# Nanobody variants against the SUI1 homolog

The target was the eukaryotic protein translation factor SUI1 homolog.

Target sequence: MSDLDVTLPSAFDPFAEANAEDAGAGPGAKDYVHVRIQQRNGRKSLTTVQGLKKEFSYNKILKDLKKEFCCNGTVVQDPELGQVIQLQGDQRKNVATFLVQAGIAKKELIKIHGF

Starting nanobody, numbered sequentially along the chain: QVQLVESGGGLVQAGGSLRLSCAASGKISTIDTMGWYRQAPGKQRELVAAISDGGKTDYGDFVKGRFTISRGNAKNTVYLQMNSLSVEDTAVYYCAAIHKYLTGEGYPRVEYVKYWGQGTQVTVSS

Here is the predicted structure of the unmutated complex.
Amino acid sequence: MSDLDVTLPSAFDPFAEANAEDAGAGPGAKDYVHVRIQQRNGRKSLTTVQGLKKEFSYNKILKDLKKEFCCNGTVVQDPELGQVIQLQGDQRKNVATFLVQAGIAKKELIKIHGF
Amino acid sequence: QVQLVESGGGLVQAGGSLRLSCAASGKISTIDTMGWYRQAPGKQRELVAAISDGGKTDYGDFVKGRFTISRGNAKNTVYLQMNSLSVEDTAVYYCAAIHKYLTGEGYPRVEYVKYWGQGTQVTVSS
Repeated sequence: MSDLDVTLPSAFDPFAEANAEDAGAGPGAKDYVHVRIQQRNGRKSLTTVQGLKKEFSYNKILKDLKKEFCCNGTVVQDPELGQVIQLQGDQRKNVATFLVQAGIAKKELIKIHGF
Repeated sequence: QVQLVESGGGLVQAGGSLRLSCAASGKISTIDTMGWYRQAPGKQRELVAAISDGGKTDYGDFVKGRFTISRGNAKNTVYLQMNSLSVEDTAVYYCAAIHKYLTGEGYPRVEYVKYWGQGTQVTVSS
């Protein structure tokens, strides 16, 4: 097996861009964590967190997010996006801070949507 | 910001026993699984034993019941009791800690390790 497949290419490998499976989010979108707001009429907003690595335990992360932010939340399965964390309220800034401080995501790889 | 300090390594005759200890300090609330990996010269680092905060243990296949991992009452110290040592167990043994959000349900792969100790030499003479 040749060595070109594993150890040498940097994060900007053109083939990595060509292999993106996420719908229309742009180059490297599968490496990003997306934090979105969903507004509901007459109700608190809903924050979603999508794109965390599969090897993380989403339930453990959710437990700590709910505790730290004093909010309700759940993990849902999305056929296209995989596991998505949902939090009650606009927790976008709180989530981004938490993910960086916990070492779960790099700041530059977190996309905050809905502003 | 977790430091891991190993102790208990050294020279032992084949068939003998050693007990390794590892103490974690710093932000230990960010870790769950602690354990031991070893590296012999010219080989890759491989799992020896790991234990989660909930007590789930995993052992490398080569252990075959000879080693036992345990965790202290405060959960920041792990011990590795190594019995029936052979020359093939000669290696540097590294204490390791895995981030609490990486699942402890899968095999504790070396790439999940966030913090390493400095390593302690274990040498088994025949």

All structures and binding outcomes here were computed, and none was measured.

## Variant 1: E105S

The E105S variant was predicted to bind the target as well as the parent sequence. Neither glutamate nor serine at this CDR3 position held a lasting target contact. Binder T103 gained a hydrogen bond to the backbone of target E55, but the change was not kept.

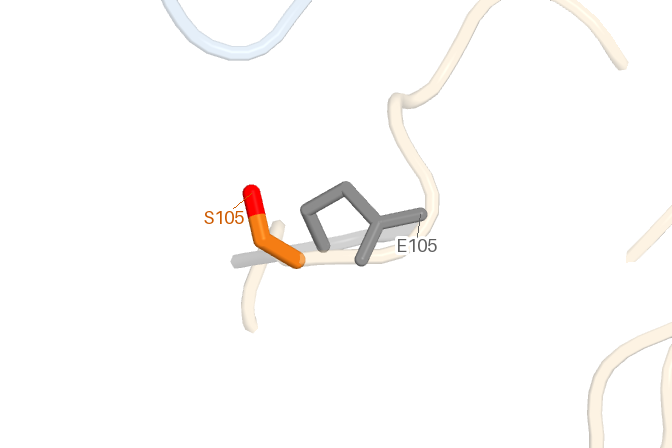
E105S, with the old binder laid onto the new pose: old side chain gray, new one orange, and no target residue (blue in close-ups) near enough to draw. Dashes in these pictures mark polar contacts in a single prediction; a bond that most other predictions lack is treated as absent in the text.

## Variant 2: D32S

For D32S, the prediction was this: binding stayed about the same. In CDR1, D32 had formed a salt bridge with target K60, which serine gave up, while binder H99 gained packing against target F56. The bridge may have been worth little, or the new packing offset its loss. The parent sequence stayed.

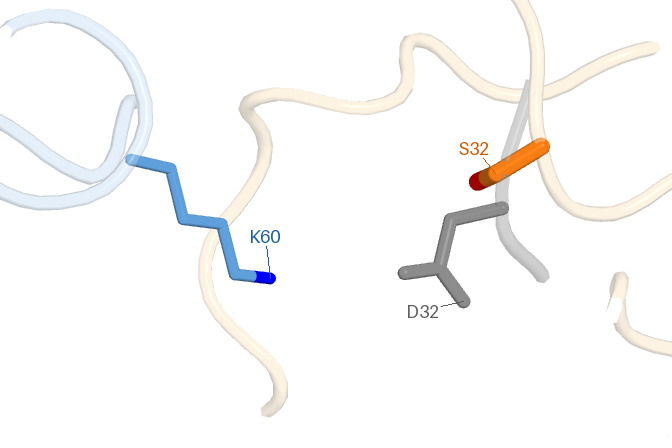
D32S beside target K60.

## Variant 3: H99N and Y101R

The binder was changed by H99N and Y101R, and predicted binding was impaired. In CDR3, H99 had hydrogen-bonded to the backbone of target A102. Y101 had packed against target F56, K60, I61, D64, F98 and I104, with a hydrogen bond to D64 and a backbone pairing with S57.

The variant had no reliable pose and was dropped. A charged arginine plausibly suited that largely hydrophobic site poorly.

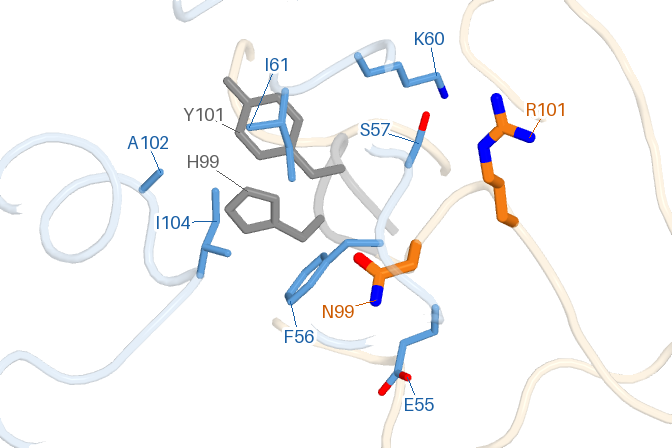
H99N and Y101R laid onto the earlier pose, with target E55, F56, S57, K60, I61, A102 and I104.

## Variant 4: T30I and H99N

With T30I and H99N swapped in, the nanobody ended up a stronger predicted binder. T30 in CDR1 had lacked a stable partner, whereas isoleucine rested against target A102, a small nonpolar helix residue. N99 preserved the hydrogen bond to that residue's backbone.

Binder T103 gained packing against target E55 and F56 and a hydrogen bond to the E55 backbone, while binder D32 lost its salt bridge. Added hydrophobic contact may have helped, though neither change was tested alone. Both were carried forward.

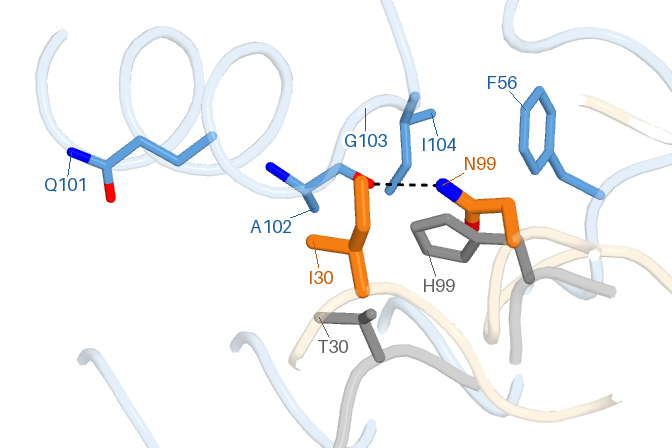
T30I and H99N with target F56, Q101, A102, G103 and I104.

## Variant 5: I30V and Y101V

Against the target, the I30V and Y101V variant was a far worse predicted binder than the parent sequence. I30 had touched target A102, and Y101 had filled the site around target I61, F98 and I104. No dependable pose emerged, and both changes were discarded. Valine lacks tyrosine's reach and hydroxyl, a likely cost, although shortening residue 30 may also have mattered.

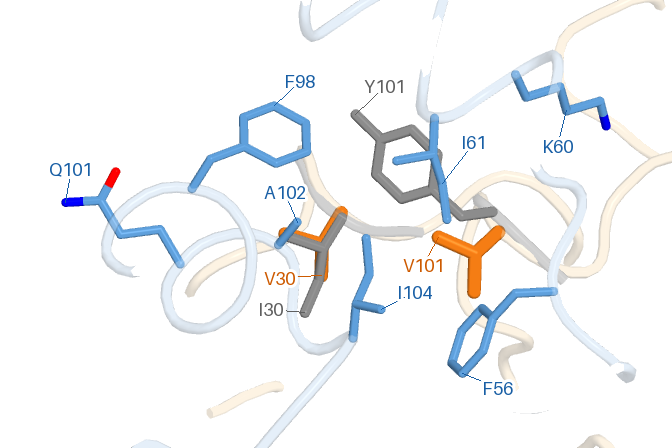
I30V and Y101V laid onto the earlier pose, with target F56, K60, I61, F98, Q101, A102 and I104.

## Variant 6: K114S

The result for K114S was better predicted binding. The CDR3 lysine had only grazed target G103, and serine made no persistent contact, so the contacts did not explain the gain. K114S entered the parent sequence.

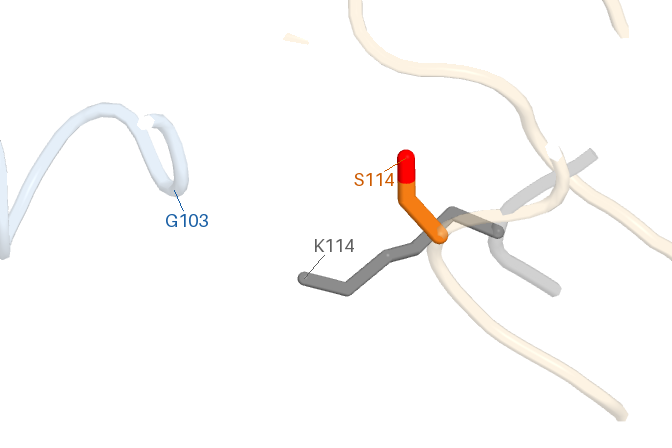
K114S near target G103.

## Variant 7: E105S

Changing the current parent sequence by E105S enhanced predicted binding. Glutamate had held no target contact, but serine hydrogen-bonded to target K60, as did the backbone of binder L102. Binder T103 lost its packing against target S57.

The same change had been neutral in the starting sequence, so its value apparently depended on the changes adopted since. This time it was kept.

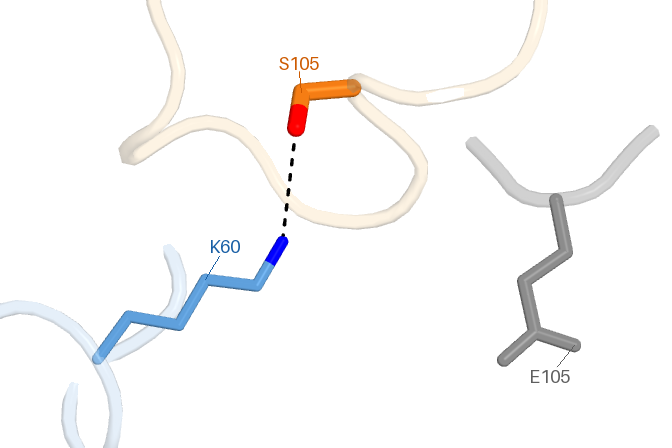
E105S with target K60, the old binder laid onto the new pose.

## Variant 8: L102K

Swapping in L102K left modelled binding about level with the parent sequence. Lysine lay against target E55 and F56 as the CDR3 leucine had, probably through its hydrocarbon stem. Binder K27 gained a hydrogen bond to the backbone of target Q101. However, binder residues 102 and 105 lost their hydrogen bonds to target K60, and binder K100 lost its salt bridge with target D64. The change was not adopted.

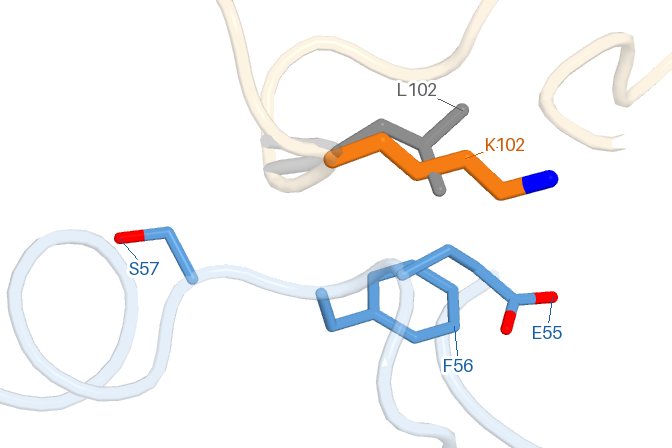
L102K with target E55, F56 and S57.

## Variant 9: K27R and G104L

The K27R and G104L variant was computed to be about as good a binder as the parent sequence. In CDR1, arginine retained lysine's packing against target Q101 and added a hydrogen bond to it. CDR3 position 104 engaged the target as neither glycine nor leucine. With no evident net benefit, neither change was kept.

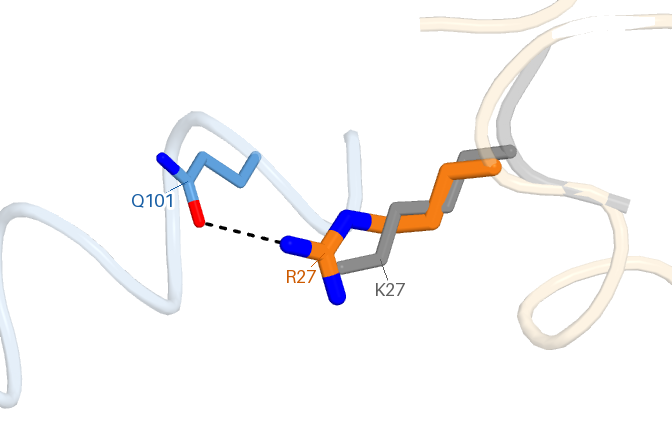
K27R beside target Q101.

## Variant 10: I30W and L102R

For I30W with L102R, the prediction was better binding. Isoleucine had reached only target A102, whereas tryptophan's broad ring covered F98, Q101 and A102 on that helix. R102 still lay against target F56 and formed a salt bridge with target E55, which leucine had merely packed against.

The pose shifted. Binder K27 gained a salt bridge with target E68, binder N99 a hydrogen bond to the target G103 backbone, and binder T103 packing against target S57. The hydrogen bonds from binder residues 102 and 105 to target K60 disappeared. Wider packing and matched charges could both have contributed, and both changes were carried forward.

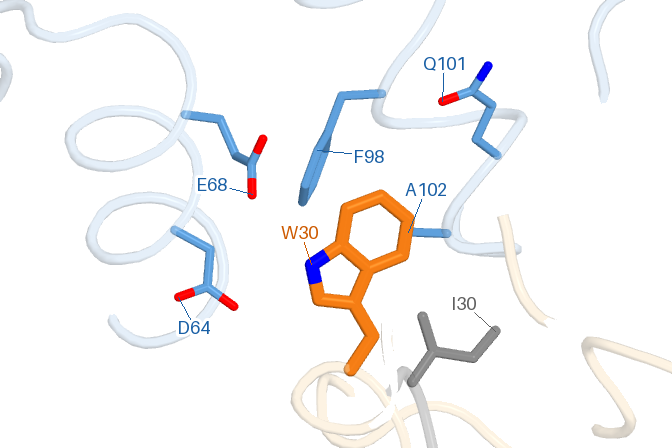
I30W with target D64, E68, F98, Q101 and A102.

## Variant 11: S114R

The binder was changed by S114R, and a large impairment of predicted binding followed. Serine had brushed target A102 and G103, while arginine brushed only G103. Binder N99 lost its hydrogen bond to target G103, and binder Y115 its packing against target Q101 and A102. A long, charged side chain may have disturbed these neighbors, consistent with the earlier benefit of removing lysine. S114 stayed.

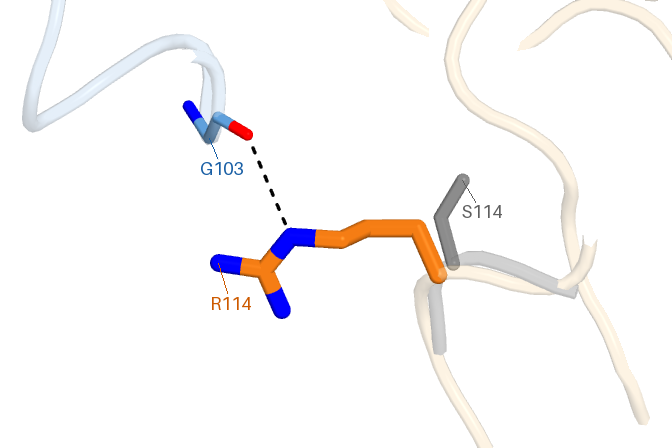
S114R near target G103, the old binder laid onto the new pose.

## Variant 12: Y115Q

With Y115Q swapped in, the nanobody ended up a weaker predicted binder. The CDR3 tyrosine had covered target Q101 and A102 and hydrogen-bonded to the Q101 backbone. Glutamine did neither, suggesting that this helix end favored the ring.

Binder R102 also lost its salt bridge and packing, and binder N99 its bond to target G103. New contacts from binder K100 to target K60, and binder R102 to the target E55 backbone, did not compensate. Y115 was retained.

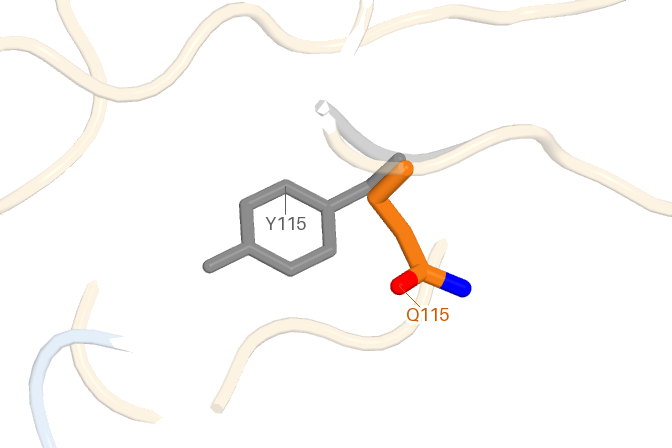
Y115Q, the old binder laid onto the new pose, with no target residue close enough to draw.

## Variant 13: K27D

The K27D variant was predicted to be a far worse binder than the parent sequence. Lysine had formed a salt bridge with target E68, whereas aspartate, shorter and possibly repelled by that glutamate, found no partner. Binder W30 gained a hydrogen bond to the target Q101 backbone, but binder Y115 lost its hold on Q101 and binder N99 its bond to target G103. The change was dropped.

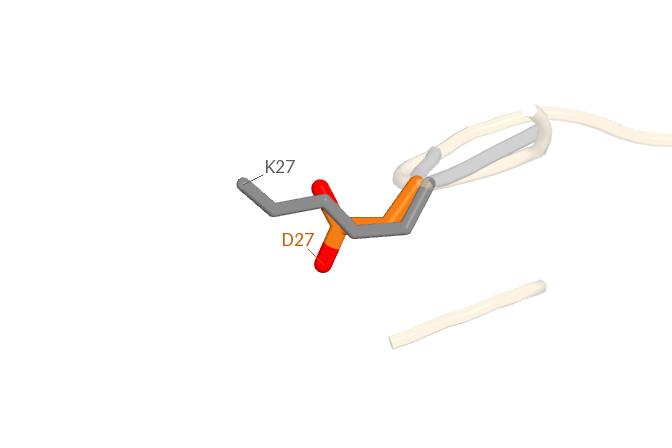
K27D, the old binder laid onto the new pose, with no target residue in drawing range.

## Variant 14: Y101V and R102K

The result for Y101V with R102K was far worse predicted binding. Y101 had nestled against the target helices and hydrogen-bonded to target D64, while R102 had paired with target E55. The variant could not be placed reliably and was discarded. Since lysine preserved the positive charge, losing the tyrosine seemed the likelier cause, though it was not isolated.

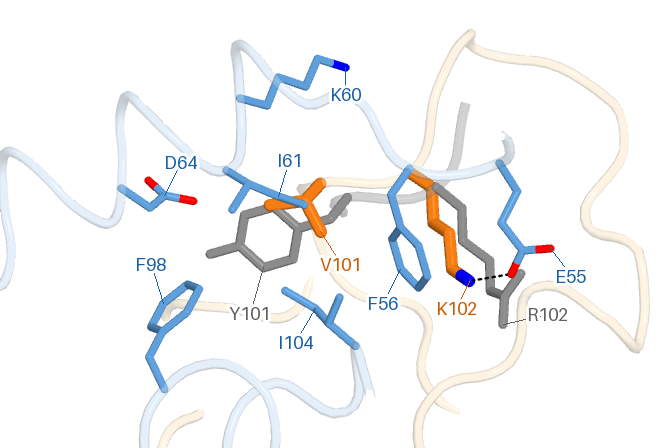
Y101V and R102K with target E55, F56, K60, I61, D64, F98 and I104.

## Variant 15: R102G and T103D

Changing the binder by R102G and T103D impaired predicted binding. Glycine only skimmed the surface, giving up arginine's salt bridge with target E55 and packing against target F56. In CDR3, D103 kept threonine's backbone pairing and packing with target E55, but lost the side-chain hydrogen bond and the contacts with target F56 and S57.

Binder Y112 gained contacts with target E55, and binder Y115 a hydrogen bond to the target A102 backbone. Still, a more negative loop probably suited the acidic E55 poorly. Neither change was kept.

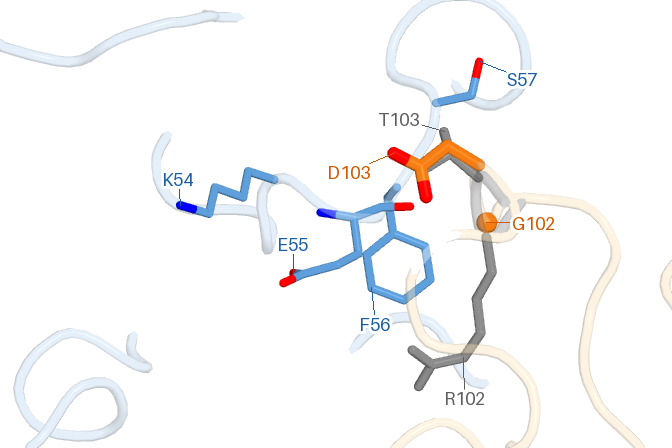
R102G and T103D with target K54, E55, F56 and S57.

## Variant 16: T103V and S114D

Swapping in T103V and S114D gave a much weaker predicted binder. Valine preserved threonine's packing and backbone pairing, but had no hydroxyl to bond with the target E55 backbone. D114 lost serine's light touch on target A102 and G103.

Binder K27 lost its salt bridge, and binder N99 and Y115 their hydrogen bonds to target G103 and Q101, although the binder K100 backbone gained one to target K60. Either change could have been responsible, and both were dropped.

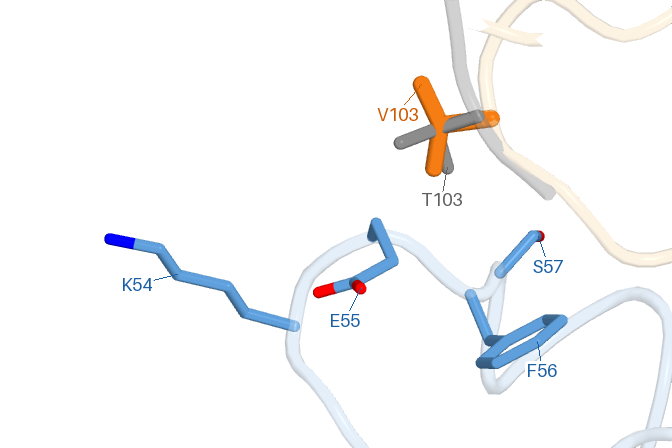
T103V with target K54, E55, F56 and S57.

## Variant 17: S114G

Against the target, S114G was a far worse modelled binder than the parent sequence. Serine's faint contacts with target A102 and G103 vanished, and binder Y115 stopped packing against target Q101, while binder Y112 gained contact with target E55. These small shifts hardly explained so large a drop, though glycine's flexibility may have loosened the base of CDR3. S114 was retained.

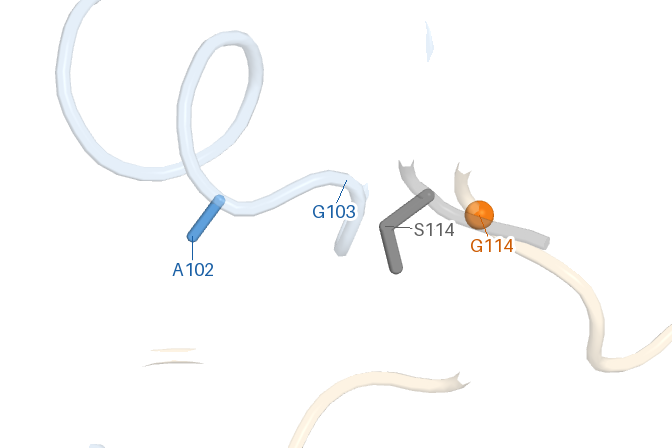
S114G with target A102 and G103.

## Variant 18: W30M and K100D

For W30M with K100D, the prediction was much poorer binding. W30 had covered target F98, Q101 and A102, and K100 in CDR3 had formed a salt bridge with target D64. No trustworthy pose was obtained. Losing the broad ring and placing an acid near D64 were both plausible causes. The parent sequence stayed.

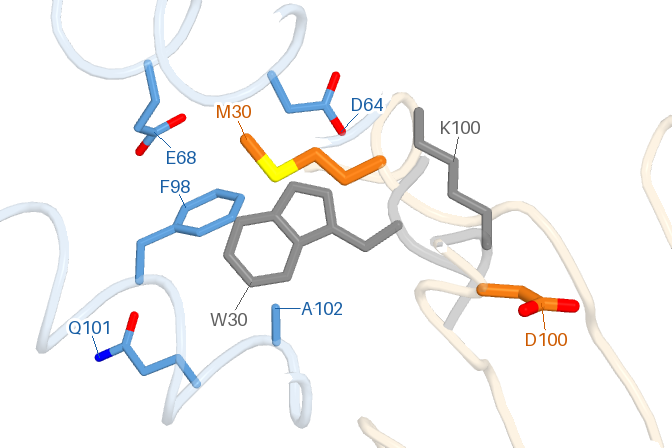
W30M and K100D with target D64, E68, F98, Q101 and A102.

## Final sequence

Variant 10 ranked highest, carrying T30W, H99N, L102R, E105S and K114S relative to the start. It was predicted to bind far better than the starting nanobody, with a confidently modelled interface.

Final nanobody: QVQLVESGGGLVQAGGSLRLSCAASGKISWIDTMGWYRQAPGKQRELVAAISDGGKTDYGDFVKGRFTISRGNAKNTVYLQMNSLSVEDTAVYYCAAINKYRTGSGYPRVEYVSYWGQGTQVTVSS

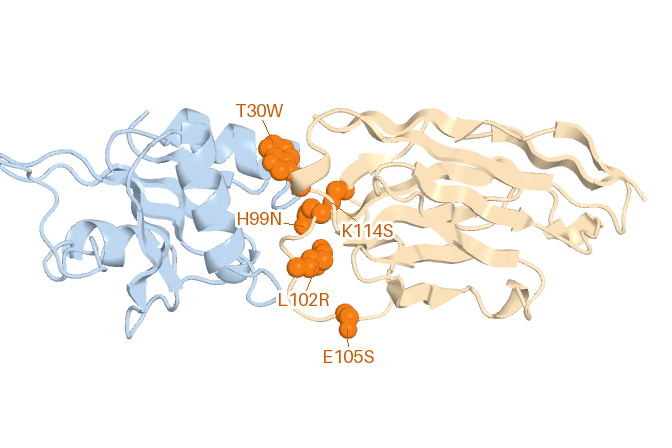
The whole final complex, target pale blue and binder pale orange, with side chains that differ from the start as orange spheres.

## What the predictions favored

The predictions favored aromatic side chains against the target helices. Binder Y101 occupied the site around target I61, F98 and I104 and hydrogen-bonded to D64, while binder W30 and Y115 covered target Q101 and A102.

Around these, positive binder residues met target acids: K27 with E68, K100 with D64 and R102 with E55. Small polar side chains bonded to the target backbone, binder N99 at A102 and G103, and binder T103 at E55. Serine was the best residue tried at binder position 114 despite scant contact, and helped at 105 in one background only.

The changes to avoid, by these predictions, were replacing Y115 with glutamine, making position 27 acidic, and putting a long basic residue or glycine at 114. Replacing Y101, pairing W30M with K100D or R102G with T103D, and combining T103V with S114D were also disfavored, though that evidence came only from paired changes.